# A minibinder against methylenetetrahydrofolate reductase

The target was methylenetetrahydrofolate reductase.

Target sequence: MSPDTGPIGNPLSSTGSTTATEFPARAPQRLAVSFEFSPPRTDAAEQTLWETVKRLTPLHPSFFSVTYGAGGSTRQRTHDTVARLKNETGIDAAAHLTCVAATQGEIDDIARAYWDAGIRHIVALRGDPPGGMGGQYTPHPGGYANAAALVTGLKKIGNFQISVAGYPEKHPASADEKADLENLKAKVDAGADRCITQFFFEAEDFLRFRDRAAAMGINVPIVPGIMPVSNFQAVNRIAGLCGSKVPSWFASMFDGLDDDLETRRMIAATVAGDLCRRLRDEGVEQFHFYTLNRADLTFAICHLLGVRPQ

Starting binder sequence: SEEEEKEAMKKLSRKAFRALKKYARLIKKGGMTGEERKLIRRLKYVLKDYFPGYLDAAAEGIKEIDELVKED

Predicted complex (target, then binder):
């Protein structure tokens, strides 16, 4: 029994298309999308975020996520943003939660507050050490030792859906790519339900990571994290901090477009759409977007993929 | 209305292929590599898949992109 939002059958009859029917018409696979935000720090940033949420909600994402910013003062902002997303949109809202520099009791209290507020989805992360990415991670003496331990602890508090991070390219703190895969395996064995990857620009990097994860018996969805880009200098800075490669072809595509924002944004959306379509053709059915709290590029990319407002 | 939606899609199709043409032209000025040629062709197909039924509206832009990516 199909609701009234569309015809029970194939809507192609309404298009008048005479496309070759020699091949069986195939219903497009539904692509699941999810959108990541940072909690706002000012009233102006909050206004921008909620305009973005209003624009993206009609795309019916499977969930929103809200990052856990630097310093402990962002915990309340993350909580407030996640709660508001859940309450105002009715869409699943995931909170990022790190275990760095905190006791197990502190983390457990935060997780219980989320559960009590009706939040059922956590993005469980280790977090960066206080000395930055170059420092060695030393867990708080009374804290969770790593993200896998955090996953185990969260499952004891409530039946959360848990997403964890994956790194298609070597994480700066890892000895090699195999160490990253072993870390992912440990988190999945601890109970993680999904891996969301760090952003990347080459489909081959993601596909290699996905295939190697499968070969290790990691059977949860591996979801590519897509960062829409129309400002090359900002992305290049972020990629440098995260250890992600920016290909020369990608870096050069913005040359000469500094004064043509419309063209720059259209090309950026099309390039990200190309990446996503290549991944879809290799069986990827879920995409996570690092929105940078802006709707326009993410919305355009979703449209190119056939994910449209209702 | 259905007519308004179709006209908006025709306009968007023209704008999208015009943007890709402008990008291809910039690359060609700097000496288009084989990898850049392949990229522009892939982007053209992305846009074609997004605008089925609206390619006539963008025919000039598509033709110019094809000329720009030709091997000499």
């Amino acid at each position: 029994m199909s609701p009234d939002t569309g015809p029970i059958g194939n809507p192609l009859s309404s298009t008048g298309s005479t496309t070759a029917t020699e091949f069986p018409a195939r219903a497009p696979q539904r692509l699941a999308v999810s959108f990541e935000f940072s909690p706002p720090r000012t009233d102006a940033a909050e206004q921008t975020l909620w305009e973005t949420v209003k624009r993206l909600t009609p795309l019916h994402p499977s969930f929103f996520s809200v990052t856990y910013g630097a310093g402990g003062s962002t915990r309340q902002r993350t909580h407030d943003t996640v709660a508001r997303l859940k309450n105002e949109t009715g869409i699943d809202a995931a909170a990022h939660l790190t275990c760095v520099a905190a006791t197990q009791g502190e983390i457990d209290d935060i997780a219980r507050a989320y559960w009590d507020a009706g939040i059922r989805h956590i993005v469980a992360l280790r977090g960066d050490p206080p000395g930055g990415m170059g420092g060695q991670y030393t867990p708080h003496p009374g804290g969770y030792a790593n993200a896998a331990a955090l996953v185990t602890g969260l499952k004891k508090i409530g039946n959360f859906q848990i997403s964890v991070a994956g790194y298609p390219e070597k994480h700066p703190a890892s000895a090699d790519e195999k160490a990253d895969l072993e870390n992912l395996k440990a988190k999945v064995d601890a109970g993680a339900d999904r891996c969301i990857t760090q952003f990347f620009f080459e489909a081959e990097d993601f596909l290699r990571f996905r295939d190697r994860a499968a070969a290790m018996g990691i059977n949860v969805p591996i979801v590519p994290g897509i960062m829409p880009v129309s400002n090359f200098q900002a992305v290049n800075r972020i990629a440098g901090l995260c250890g992600s490669k920016v290909p020369s072809w990608f870096a050069s595509m913005f040359d000469g477009l500094d004064d043509d924002l419309e063209t720059r944004r259209m090309i950026a959306a099309t390039v990200a759409g190309d990446l996503c379509r290549r991944l879809r053709d290799e069986g990827v059915e879920q995409f996570h977007f690092y929105t940078l709290n802006r709707a326009d590029l993410t919305f355009a990319i979703c449209h190119l993929l056939g994910v449209r407002p209702q | 209305s259905e007519e308004e939606e179709k006209e908006a899609m025709k306009k968007l199709s023209r704008k999208a292929f015009r943007a890709l043409k402008k990008y291809a032209r910039l690359i060609k000025k700097g000496g288009m590599t084989g990898e850049e040629r392949k990229l522009i062709r892939r982007l053209k197909y992305v846009l074609k898949d997004y605008f089925p039924g609206y390619l006539d509206a963008a025919a000039e832009g598509i033709k110019e992109i094809d000329e720009l990516v030709k091997e000499d």

All structures here were computed rather than measured, so every effect on binding should be read as a prediction.

## The middle of helix 2 and the salt bridges

The first step, L43T, replaced a leucine on the binder's helix 2 that lay against target T270 and V271. Carrying L43T, the binder was probably much weaker than the working design, at this point the starting sequence. The variant could not be placed reliably on the target. Threonine is shorter and more polar, and likely covered that surface poorly. Leucine stayed.

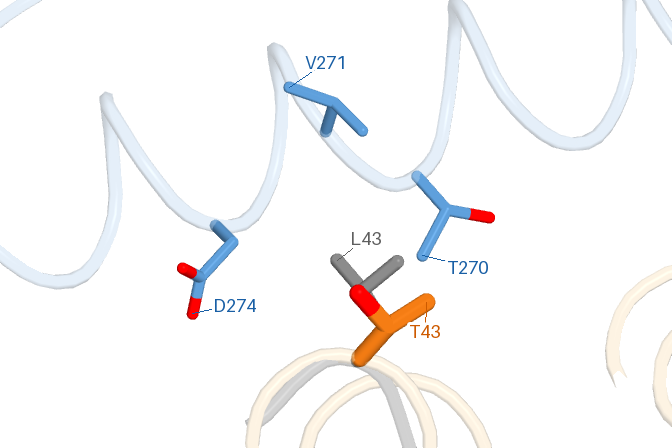
Binder L43T beside target T270, V271 and D274, with the old side chain gray, the new one orange and target residues blue. Here and below, any dashes link polar atoms that lie close in one sampled model; the description keeps to bonds found in a majority of the models.

D49N removed the charge from a helix 2 aspartate that formed a salt bridge with target R277. With it, the binder was predicted to bind far worse than the working design, and D49 was kept. No dependable structure emerged, but asparagine nearly matches aspartate in shape, which points to the charge as what mattered.

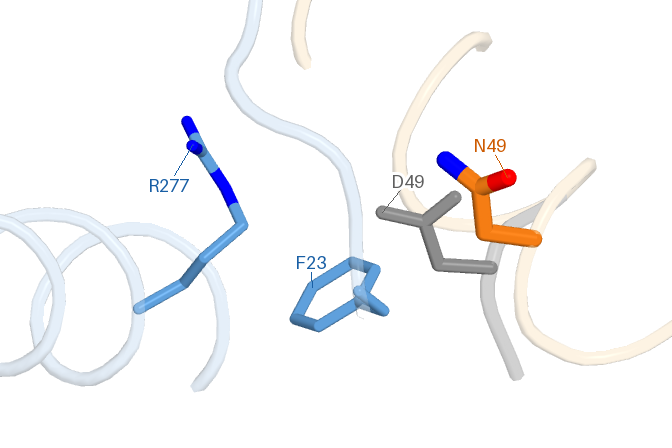
Binder D49N with target F23 and R277.

On helix 1, K22Q replaced the lysine paired with target D260. When it was introduced into the working design, predicted binding was greatly weakened, so K22 remained. The variant's position was uncertain. Glutamine can hydrogen bond to a carboxylate, but presumably could not make up for the lost charge attraction.

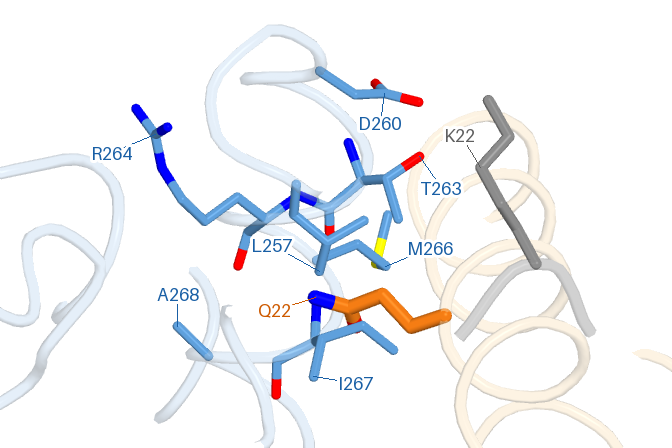
Binder K22Q laid onto the working design's pose, near target L257, D260, T263 and R264.

## Helix 2 opposite target W249 and D274

L39W put a tryptophan where the binder's leucine rested on target W249. This variant was probably a weaker binder than the working design, and it was set aside. Its contacts could not be assigned with confidence, though the indole may simply have been too bulky for the space beside W249.

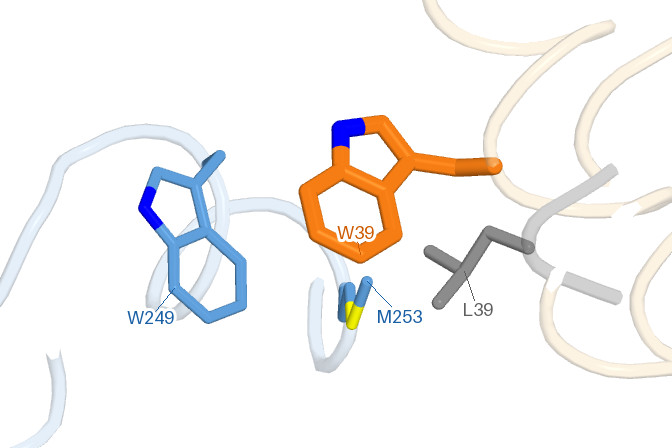
Binder L39W next to target W249 and M253.

L43R returned to the leucine covering target T270 and V271. With arginine there, the binder was expected to bind far worse than the working design, and the substitution was dropped. The model gave no trustworthy arrangement. Target D274 was nearby, but any attraction to it probably failed to repay the cost of partly burying a charge.

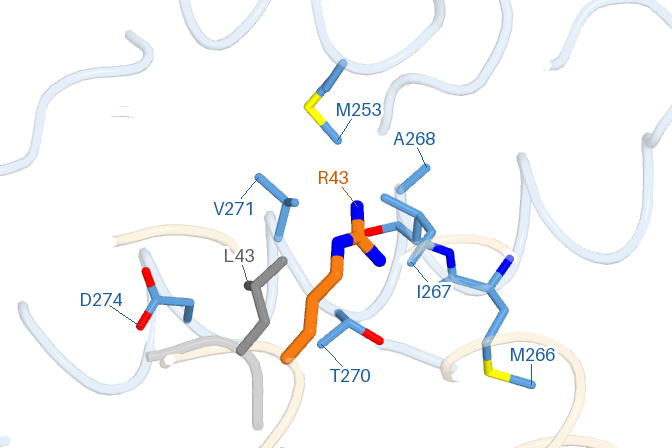
Binder L43R superimposed on the working design's pose, with target I267, T270, V271 and D274.

R42S shortened a binder arginine that formed a salt bridge with target D274 while also lying against the like-charged target R278. Once it was introduced, computed binding fell sharply, so R42 was retained. With no reliable structure to inspect, the likeliest reading is that the salt bridge and the long side chain's packing outweighed any repulsion from R278.

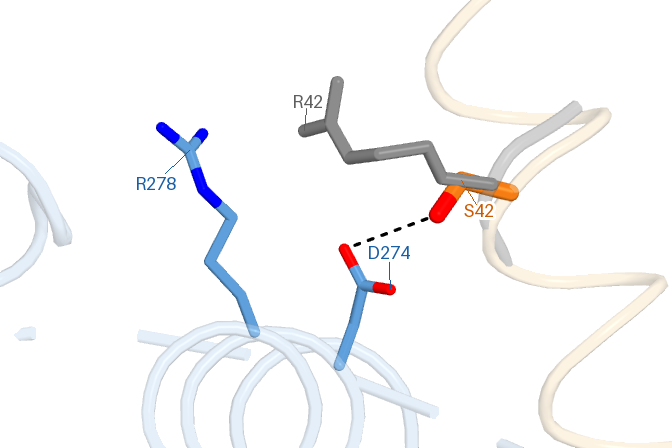
Binder R42S facing target D274 and R278.

## Along target I267, T270 and H303

L20A trimmed a helix 1 leucine that only grazed target I267. Carrying it, the binder was probably far weaker than the working design, and L20 stayed. The variant had no well-defined placement, and so slight a contact does not explain the loss. Perhaps the leucine supported the binder's own fold.

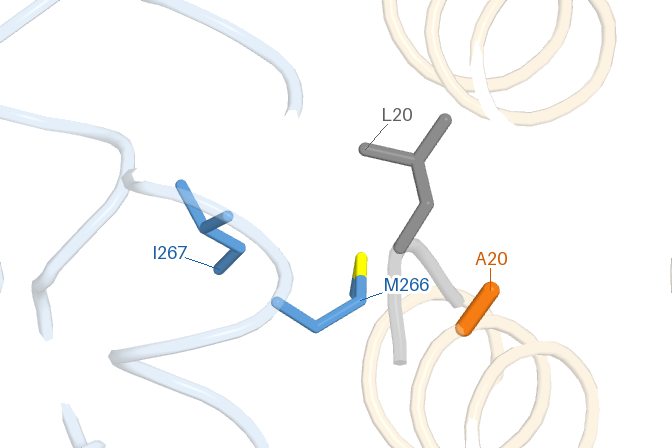
Binder L20A near target M266 and I267.

Y50L replaced a helix 2 tyrosine that hydrogen bonded to target H303 and leaned on both H303 and L304. The variant was modelled as binding worse than the working design and was not kept. Its geometry was uncertain, but leucine offers neither a hydroxyl nor a flat ring, and either loss could have contributed.

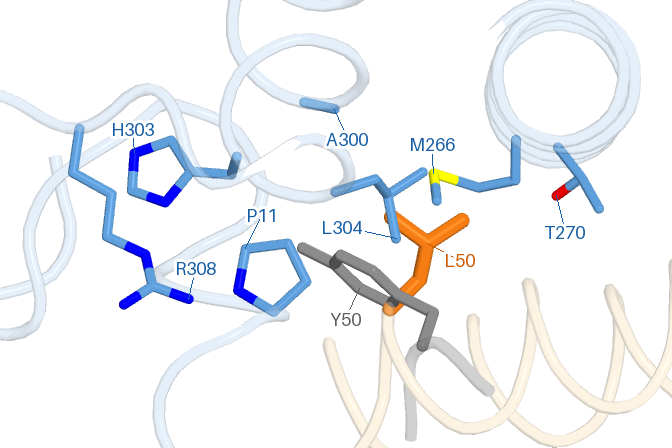
Binder Y50L with target A300, H303, L304 and R308.

L43E put a carboxylate in place of the leucine against target T270 and V271. When it entered the working design, predicted binding was severely weakened, and leucine was retained. No credible complex resulted. Glutamate would probably be costly to strip of water here, and might also be repelled by target D274.

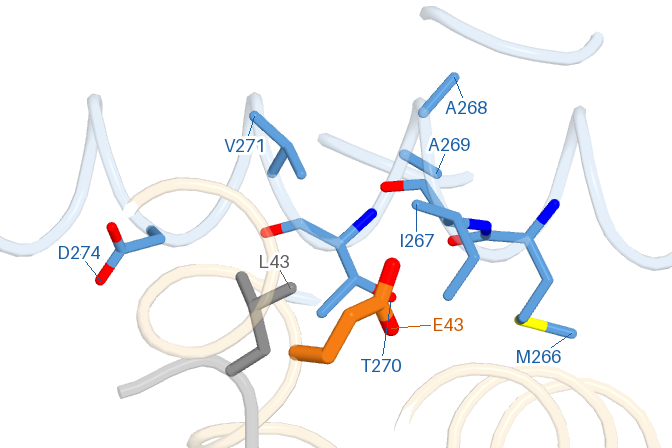
Binder L43E overlaid on the working design's pose, beside target T270, V271 and D274.

L43Y offered the same target pair, T270 and V271, an aromatic ring with a polar tip. This was likely a much weaker binder than the working design, so it was discarded. The contacts were unresolved, leaving both the ring's bulk and its hydroxyl as possible causes.

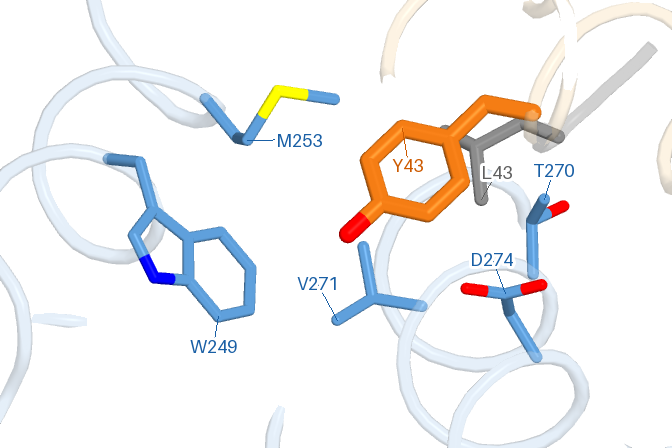
Binder L43Y among target W249, M253, T270, V271 and D274.

L43F exchanged the leucine on target T270 and V271 for a wholly nonpolar ring. The binder was predicted to bind worse than the working design, and L43 again stayed. Placement remained doubtful, but the penalty was smaller than with threonine, arginine, glutamate or tyrosine. That suggests a site preferring a nonpolar side chain of about leucine's size and shape.

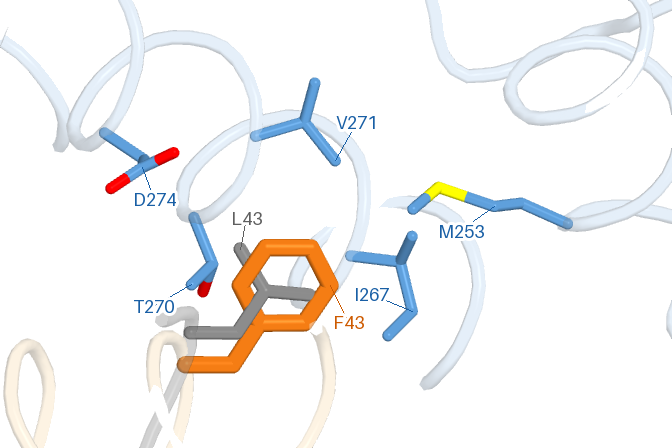
Binder L43F with target M253, I267, T270, V271 and D274.

Y50I removed the tyrosine's hydrogen bond to target H303 and its ring from against H303 and L304. With this substitution, computed binding was greatly weakened, so tyrosine was kept. There was no convincing model of the complex. Isoleucine fared worse than leucine had, possibly because its β-branched shape suited this helical position less well.

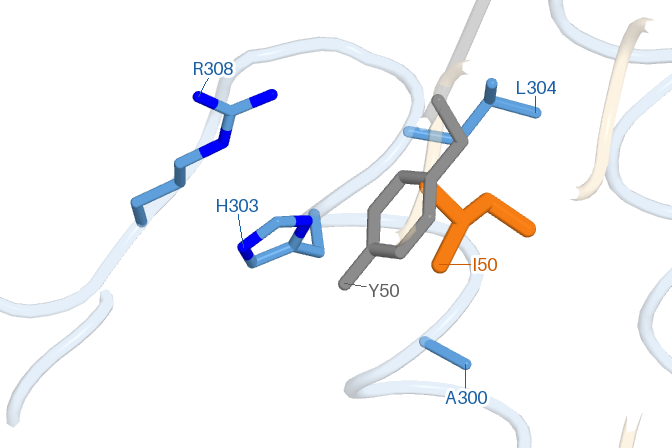
Binder Y50I beside target A300, H303, L304 and R308.

## The patch around target M253

Y23V put a small nonpolar residue in place of a helix 1 tyrosine that contacted target M253 and I267. Carrying Y23V, the binder was probably far stronger than the working design, and it became the new working design.

Valine still touched M253 and I267, and the binder shifted on the target. Binder K22 now reached target L257, which binder L26 no longer touched. Binder I27 settled against target S252, and binder E36 hydrogen bonded to the same serine. The tyrosine had plausibly propped this part of the interface open, whereas valine kept the hydrophobic contact and let both helices seat better.

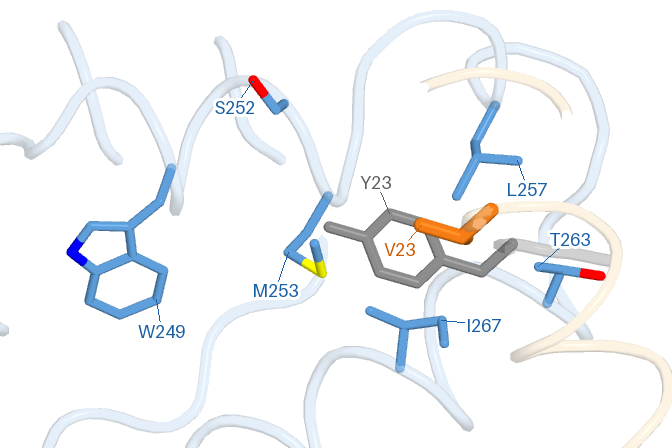
Binder Y23V with target W249, S252, M253, L257, T263 and I267.

L39A cut back a helix 2 leucine that now touched both target W249 and M253. The variant was predicted to bind better than the working design, so L39A was carried forward alongside Y23V.

Alanine kept only the W249 contact, and the binder moved again. Its E36 came to lie against target W249 and S252, while its V46 lost a contact with target L304. A small side chain here probably allowed a closer approach to W249. That would also fit the earlier loss with tryptophan, although that step was made with Y23 still present.

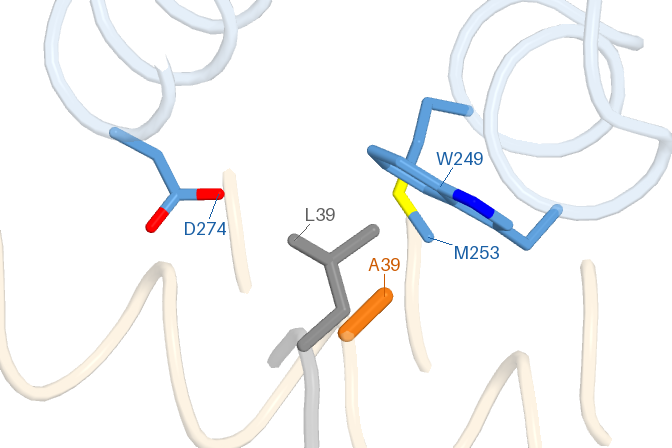
Binder L39A with target W249, M253 and D274.

## Between target T270 and L304

L47F enlarged a helix 2 leucine that sat against target T270. When it was introduced into the working design, predicted binding was weakened, and L47 was kept. The phenylalanine contacted target L304 instead of T270, and binder L12 picked up target M266. These new contacts apparently did not compensate for losing leucine's fit against T270.

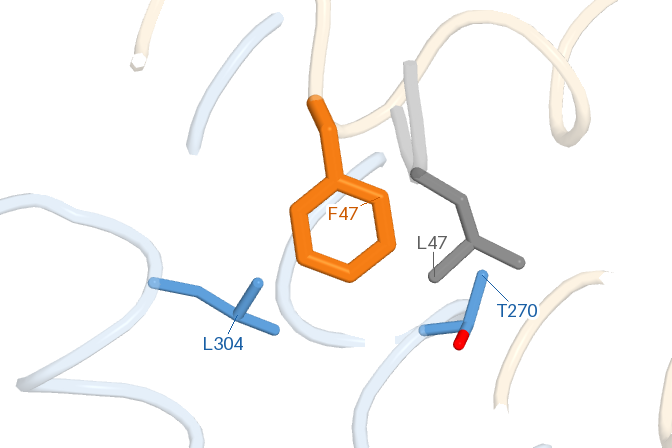
Binder L47F with target T270 and L304.

## The whole interface

The best design of the series carried Y23V/L39A. It was predicted to bind far better than the start, and its interface was modelled with confidence.

Final binder sequence: SEEEEKEAMKKLSRKAFRALKKVARLIKKGGMTGEERKAIRRLKYVLKDYFPGYLDAAAEGIKEIDELVKED

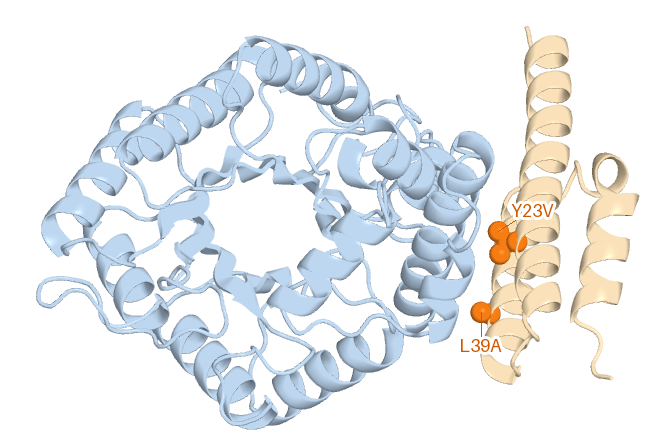
The final complex, with the target pale blue, the binder pale orange and the Y23V/L39A side chains as orange spheres.

The predictions favor a nonpolar center built from modestly sized side chains. On binder helix 1, A16 and A19 meet target M266, and V23 meets target M253, L257 and I267. On helix 2, L43, V46 and L47 gather around target T270. Leucine was preferred to everything tried at binder positions 43 and 47, and L20 is worth keeping despite its marginal contact.

Around that center, they favor complementary charges: binder K22 with target D260, binder R42 with target D274, and binder D49 with target R277. Binder K15 also pairs with target E262, though it was never varied. Tyrosine suits binder position 50, where it both hydrogen bonds to target H303 and covers target L304.

Near target W249 and M253, the predictions favor small residues, valine at binder position 23 and alanine at 39, which appear to let binder I27 and E36 engage. They argue against neutralizing the tested salt bridges, putting polar or charged groups at 43, using leucine or isoleucine at 50, and placing aromatic bulk at 23, 39, 43 or 47.